# Fitting a nanobody to an acyl-CoA thioesterase

How do you cover a protein surface that mixes greasy side chains with charged ones? The greasy groups favor burial, while the charges are costly to take out of water unless they find a partner. That is the problem posed by a patch of strands and loops on an acyl-CoA thioesterase from Rhodocyclales. Our binder is a 116-residue nanobody.

Target sequence: MTLLPAVPVEIRELVLPMLANHHGTLFAGQGLQLMAKVAFMAARSLANCEVVMAGASAIDFLSPIPIGHVLTLRGQVVRVGRSSMTVQVTGLSEKAGSPATEVLGGTFEMVAIDADGRPCPIALP

Starting nanobody: EVKLVESGGGLVQPGGSLRLSCAASGSISSFIFIGWYRQTPGKQRDLVADIEGNGRTVYGDSVKGRFTISRDNTKNTVYLQMNSLKPEDTAVYYCYGYKRGSSPYWGQGTQVTVSS

Co-folded model of the target and the binder:
Amino acid sequence: MTLLPAVPVEIRELVLPMLANHHGTLFAGQGLQLMAKVAFMAARSLANCEVVMAGASAIDFLSPIPIGHVLTLRGQVVRVGRSSMTVQVTGLSEKAGSPATEVLGGTFEMVAIDADGRPCPIALP
Amino acid sequence: EVKLVESGGGLVQPGGSLRLSCAASGSISSFIFIGWYRQTPGKQRDLVADIEGNGRTVYGDSVKGRFTISRDNTKNTVYLQMNSLKPEDTAVYYCYGYKRGSSPYWGQGTQVTVSS
Repeated sequence: MTLLPAVPVEIRELVLPMLANHHGTLFAGQGLQLMAKVAFMAARSLANCEVVMAGASAIDFLSPIPIGHVLTLRGQVVRVGRSSMTVQVTGLSEKAGSPATEVLGGTFEMVAIDADGRPCPIALP
Repeated sequence: EVKLVESGGGLVQPGGSLRLSCAASGSISSFIFIGWYRQTPGKQRDLVADIEGNGRTVYGDSVKGRFTISRDNTKNTVYLQMNSLKPEDTAVYYCYGYKRGSSPYWGQGTQVTVSS
């Protein structure tokens, strides 16, 4: 039973008007911020030390996300180096009575750091 | 569901070479990355090498220059050529792969022992 990655981290967000653009859909910048939050939480959960974001790539906004939808973001660490982690984030949008669909995603590079700001080795089980 | 099966492990003398194979039961062309981790008894599991869909390779610091990863998409197989083997390379080597939207795939591992 040797698992990589760790258990996924999920957050759920109701798309409210304050998060939306003038077209009634989630502003892309808010989507990116939510993805970054999930990536941070997933990496910290695995590393058990402070983490910083080193990069982001393959950021996709696949579909508009209307006000009233629930956005579920899932972050999963899918690669672990000595002190680095790659977190894959996916976002599913849903409304009552309809199946969830993938609407956004991205890849985030995270680095574990110790109290001195130096790279912190990540222990895998 | 894709299965990953390792082969090629064994006993080898220091300075020797081994070639590990990881055969997938399905296409590896959709893997974002596929490669190898190893675990030494009493130590943490380390990334050895992986190869991304775009062909980019990543190597652990302790194996750079000695190990080479490659892939053959037509055979759905990933290879790890291990040269200049040292006793410190003794470990169980696990094939590991990731496809977007799935749980990671792991093989059952193959033992490599470097000893005189």

All structures and binding outcomes here are computed, and none has been measured. Residues are numbered sequentially along each chain, without an antibody numbering scheme. Each mutant is made from the best design so far, the baseline, and compared with it. A mutation carries forward only if it beats that baseline.

## 1. F33I

Predicted binding to the target after F33I is much improved. In the binder's CDR1 loop, F33 rests against target V78 and R79, and isoleucine keeps both partners. Around it, binder I32, Q44 and L47 gain contacts, while Y96, Y98 and R100 each lose one. The smaller, branched side chain may let the surfaces settle together better. F33I becomes the baseline.

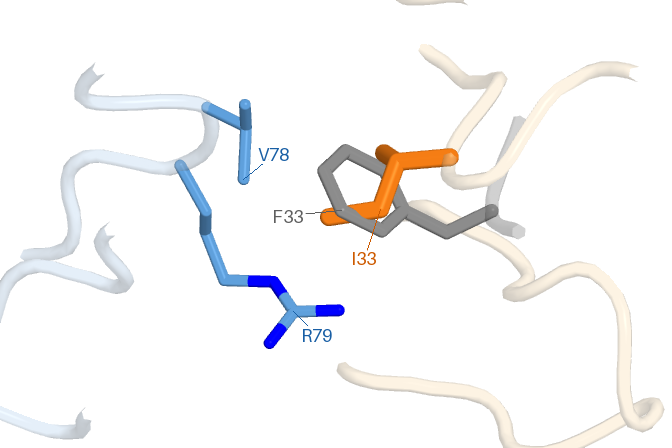
F33I beside target V78 and R79, with the old side chain in gray, the new one in orange and target residues in blue. Dashes in these pictures mark polar contacts in a single prediction; the text follows the consensus of the predictions, so the two can differ.

## 2. I28V

As I read the prediction, I28V is a non-event for binding. Neither isoleucine nor valine makes a lasting contact with the target from this CDR1 position, which probably explains why trimming one carbon matters so little. A few contacts shift at binder Y94 and Y98, and the baseline stays put.

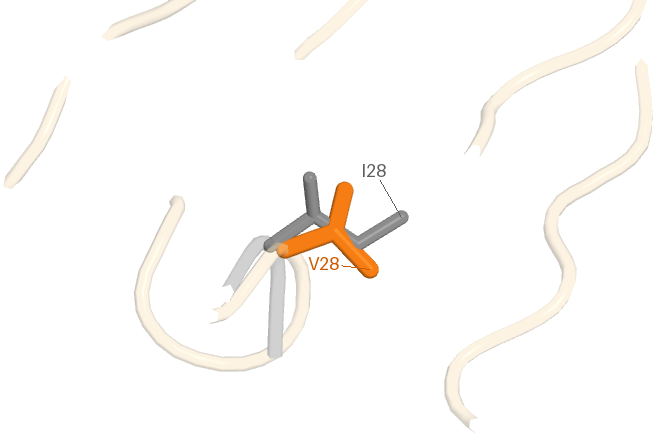
I28V, with no target residue near enough to draw.

## 3. Y98R

For the Y98R mutant, the computed affinity declines. Binder Y98, in CDR3, lies across target strand residues Q76, V77 and V78 and hydrogen-bonds to the V77 backbone. Arginine keeps that bond and adds one to the backbone of target P5, but stops packing against V77. The extra hydrogen bonding apparently cannot make up for losing a flat ring against the strand.

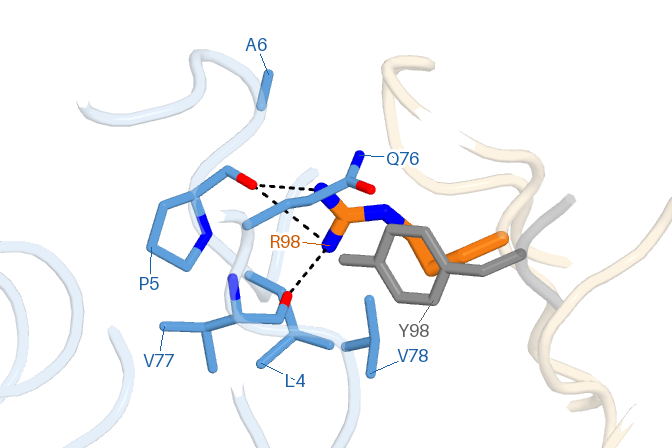
Y98R among target L4, P5, Q76, V77 and V78.

## 4. R100M

For binding to the target, R100M is predicted to be very harmful. In the baseline, this CDR3 arginine leans on target T90 and forms a salt bridge with target E102. Methionine preserves the T90 contact but has no charge to offer the glutamate, so the missing salt bridge is the likely cost.

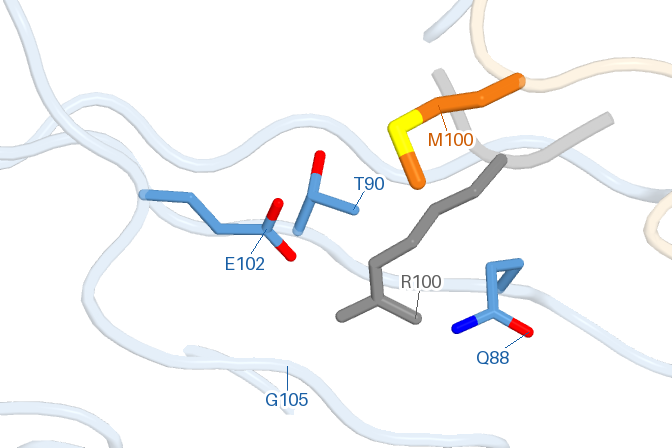
R100M with target Q88, T90 and E102.

## 5. R100Y

Modelled binding after R100Y is sharply reduced. Tyrosine also touches target T90 and gives up the salt bridge to E102. A new ion pair elsewhere, between binder R56 and target E109, does not rescue it. A flexible chain and an aromatic ring now fare alike, which points to charge as the missing ingredient. The binder keeps R100.

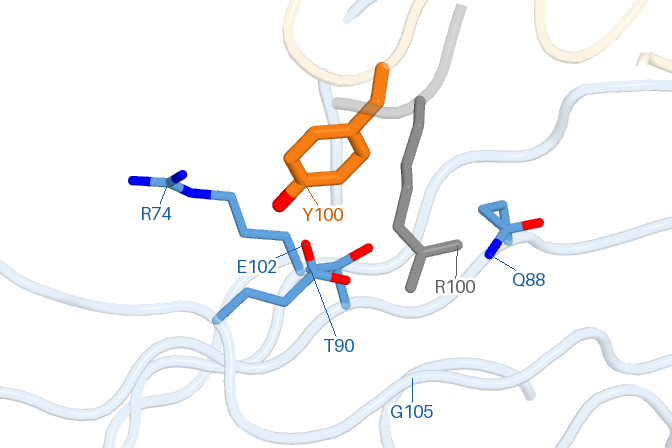
R100Y near target R74, Q88, T90 and E102.

## 6. S103D

The way I see it, S103D is a predicted gain for binding. The CDR3 serine has no regular partner on the target, whereas aspartate forms a salt bridge with target R74. Binder Y98 and P104 also pick up packing against target Q88 and Q76, respectively, though Y98 loses its bond to the V77 backbone. Giving an idle position a complementary charge plausibly drives the gain. The baseline is now F33I/S103D.

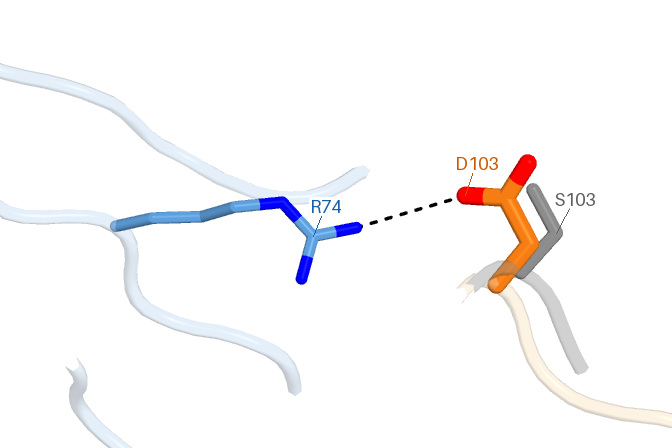
S103D next to target R74.

## 7. E52D

For the E52D mutant, the expected affinity falls steeply. Binder E52, in CDR2, pairs with target R79 while sitting close to the like charge of target E109. Aspartate is one carbon shorter and holds no consistent contact here. Binder L47 also loses its contact with R79, and Q44 lets go of target I122 and A123. Keeping the charge seems insufficient when the reach changes.

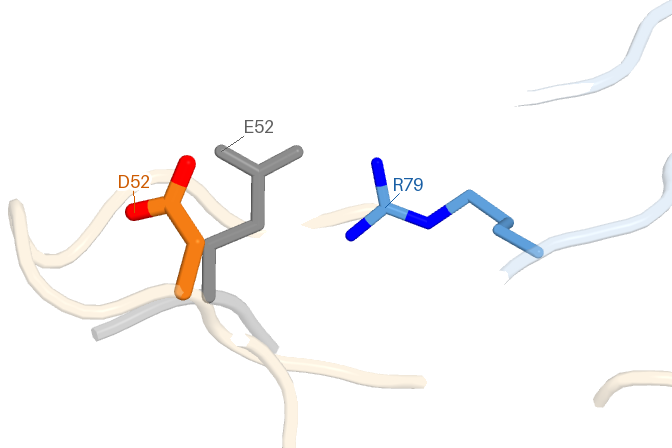
E52D alongside target R79.

## 8. Y96L

For predicted binding, Y96L is beneficial. At the base of CDR3, the tyrosine lies against target V78 and hydrogen-bonds to its backbone. Leucine trades these contacts for packing with L3 and L4, near the target's N terminus. Binder framework residues Y37 and R45 now meet target L124, with R45 adding a backbone hydrogen bond, while binder Q44 loses two hydrogen bonds.

A snugger cluster of nonpolar side chains may outweigh the lost polar contacts. The baseline becomes F33I/Y96L/S103D.

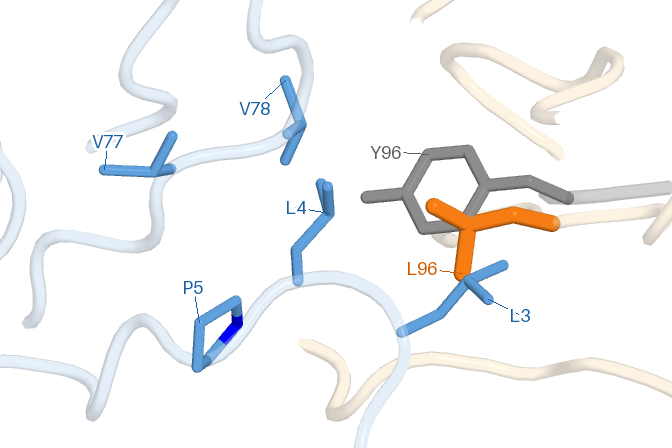
Y96L amid target L3, L4, P5, V77 and V78.

## 9. D103Y

Computed binding after D103Y is reduced. The binder's aspartate had a salt bridge with target R74, and the tyrosine rests on target P8 instead. A ring against a proline can be a useful contact, but here it appears to be worth less than the ion pair. That agrees with S103D, and the aspartate stays.

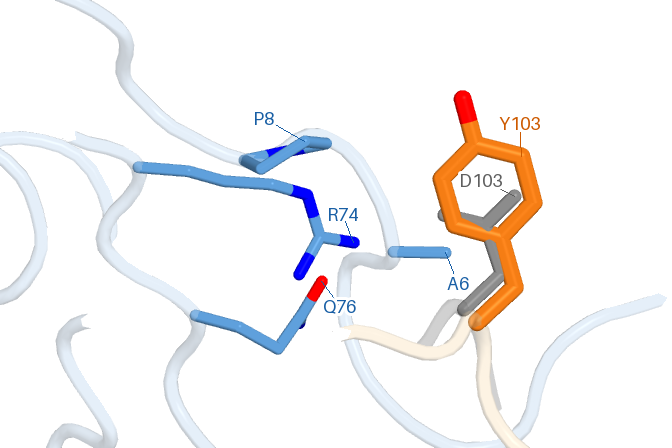
D103Y with target A6, P8, R74 and Q76.

## 10. Y98Q

By my reading, Y98Q is a large loss for modelled binding. In the current baseline, binder Y98 spans target L4, Q76 and V78, linking the N-terminal loop to the strand. Glutamine reaches only V78. Binder R45 and S102 also lose hydrogen bonds, suggesting that the ring helps seat the interface beyond its own neighbors.

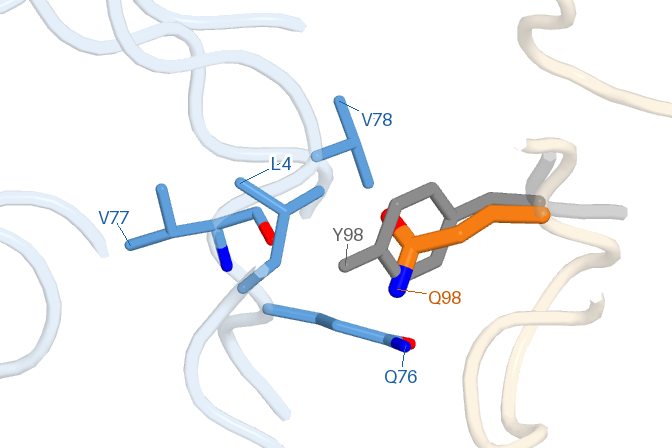
Y98Q beside target L4, Q76, V77 and V78.

## 11. I33Y

For the I33Y mutant, predicted affinity drops heavily. Isoleucine sits against target V78 and R79, but the tyrosine version cannot be placed reliably on the target, so there are no new contacts to interpret. Since phenylalanine also does much worse than isoleucine, a reasonable guess is that this spot has too little room for a ring.

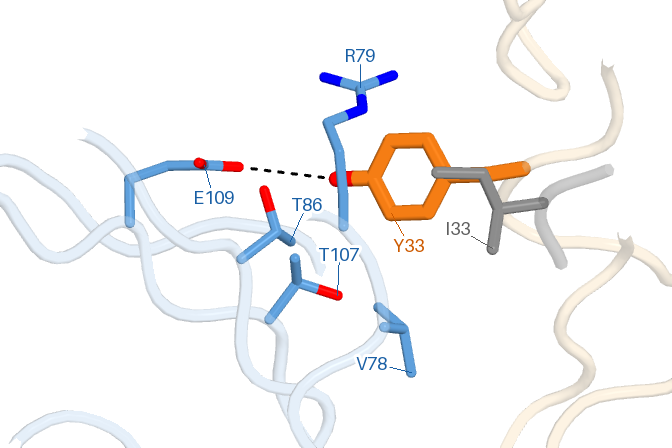
I33Y in the neighborhood of target V78, R79 and E109.

## 12. Y98V

For binding in the model, Y98V is very damaging. Of the tyrosine's target partners, L4, Q76 and V78, valine retains only V78. Binder Y37 also parts from target L4, and R45 loses hydrogen bonds to the backbones of target L3 and L124. Valine is hydrophobic, but probably too short to cover this patch.

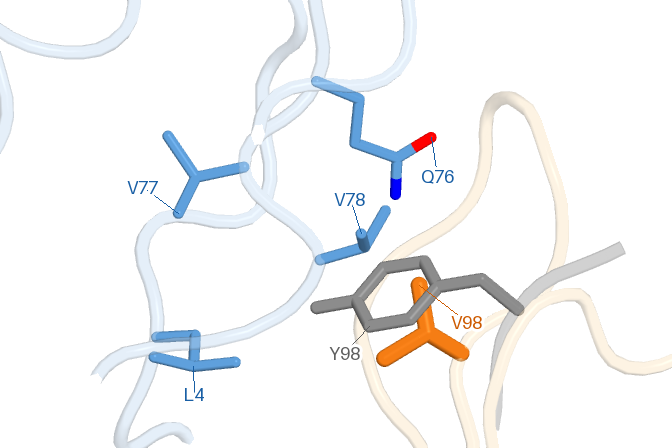
Y98V with target L4, Q76, V77 and V78.

## 13. R100T

Expected binding after R100T is weaker. In this baseline, binder R100 forms salt bridges with both D60 and E102 of the target. Threonine only grazes target T90 and E102, and binder Y37 and R45 lose their hold on target L124. Like methionine and tyrosine, it is neutral, which supports the idea that this acidic corner wants a positive charge.

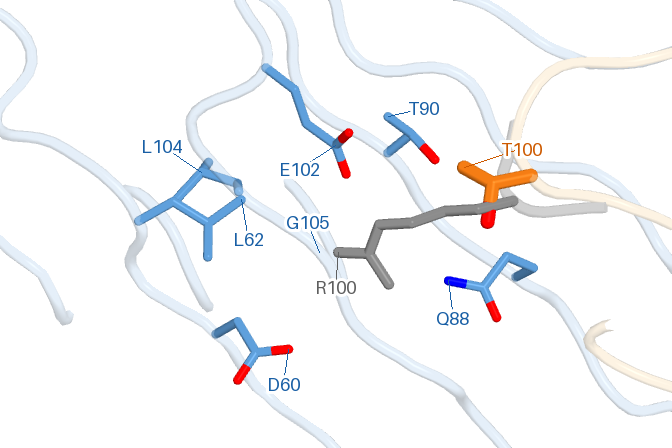
R100T among target D60, L62, T90 and E102.

## 14. E52D

As I see it, E52D, now tried with Y96L in place, is a major loss for predicted binding. This time aspartate keeps the glutamate's salt bridge to target R79 and even packs against it, so the local contacts don't explain the result.

Farther away, binder Y37 loses its hydrogen bond to the target's V80 backbone and its contact with L124, and binder Q44 leaves target A123. Both E52D mutants lose framework contacts, so perhaps the shorter acid shifts how the whole nanobody sits.

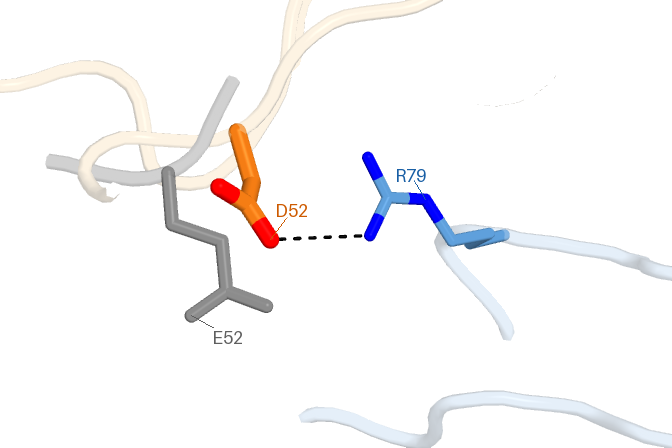
E52D and target R79.

## 15. E52W

For the E52W mutant, the computed affinity declines sharply. Tryptophan removes the negative charge that paired with target R79 and adds a bulky double ring. Either could be responsible, but the modelled complex is too uncertain to show what the new side chain touches. The binder keeps E52.

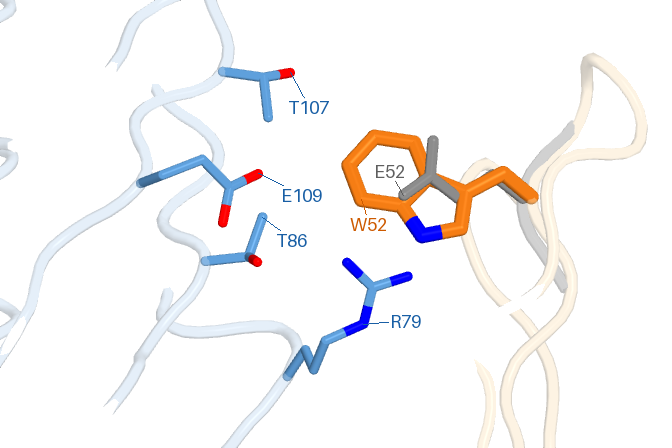
E52W laid onto the earlier design's pose, near target R79, T86, T107 and E109.

## 16. S102Y

For binding to the target, S102Y is predicted to be harmful. This CDR3 serine uses its backbone to hydrogen-bond with target R74, whereas tyrosine merely brushes that arginine. Every residue has a backbone, but side chains influence how it lies, and the large ring may nudge the loop out of bonding position.

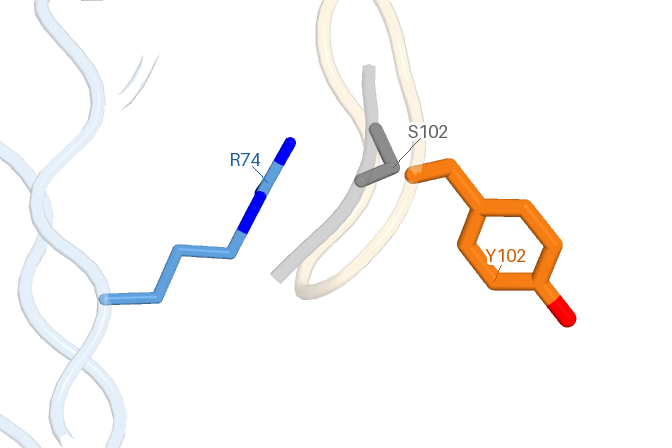
S102Y close to target R74.

## 17. Y98M

Modelled binding after Y98M is greatly reduced. Methionine touches the same target residues as tyrosine, L4, Q76 and V78, so its partners alone cannot explain the drop. Elsewhere some contacts appear, but binder Y37 loses its packing with target L4 and L124, and binder R45 its backbone bond to L124. A flexible chain may brace the interface less well than a rigid ring. Y98 stays.

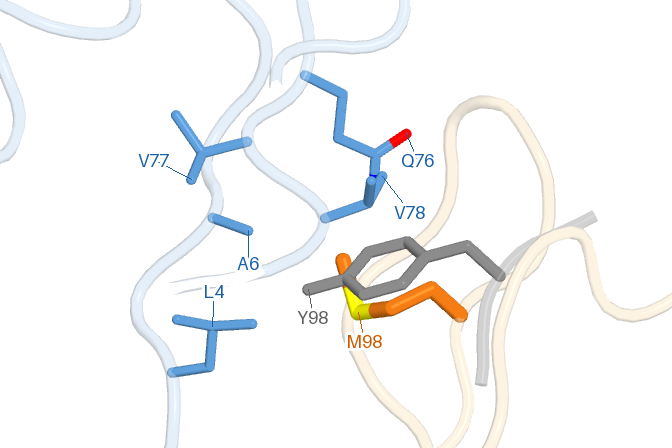
Y98M surrounded by target L4, A6, Q76, V77 and V78.

## What this target wants

The best design overall is F33I/Y96L/S103D. Its predicted binding is far better than the starting nanobody's, and its interface is modelled with confidence.

Final sequence: EVKLVESGGGLVQPGGSLRLSCAASGSISSFIIIGWYRQTPGKQRDLVADIEGNGRTVYGDSVKGRFTISRDNTKNTVYLQMNSLKPEDTAVYYCLGYKRGSDPYWGQGTQVTVSS

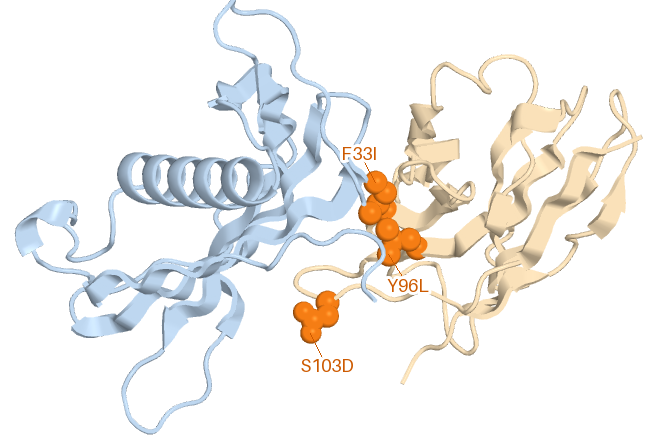
The whole final complex, with the target in pale blue, the binder in pale orange and the side chains changed by F33I/Y96L/S103D as orange spheres.

For the nonpolar part of the site, the predictions favor a particular shape at each binder position: compact, branched I33 against target V78 and R79, aliphatic L96 against target L3 and L4, and the ring of Y98 across target L4, Q76 and V78. Binder framework residues Y37, R45 and W106 add contacts with the target's terminal loops, though none was mutated to test its importance.

Around that core, they favor complementary charges. Binder D50 and E52 pair with target R79, with the longer acid preferred at 52. Binder R100 meets target D60 and E102, and binder D103 meets target R74, helped by the backbone of G101 and the small S102.

The changes they discourage are aromatic rings at binder positions 33, 52, 102 and 103, neutral residues at 100, a shorter acid at 52, and small or flexible replacements for Y98. On this surface, even a swap that preserves charge or hydrophobicity can carry a large predicted cost if it changes length or shape.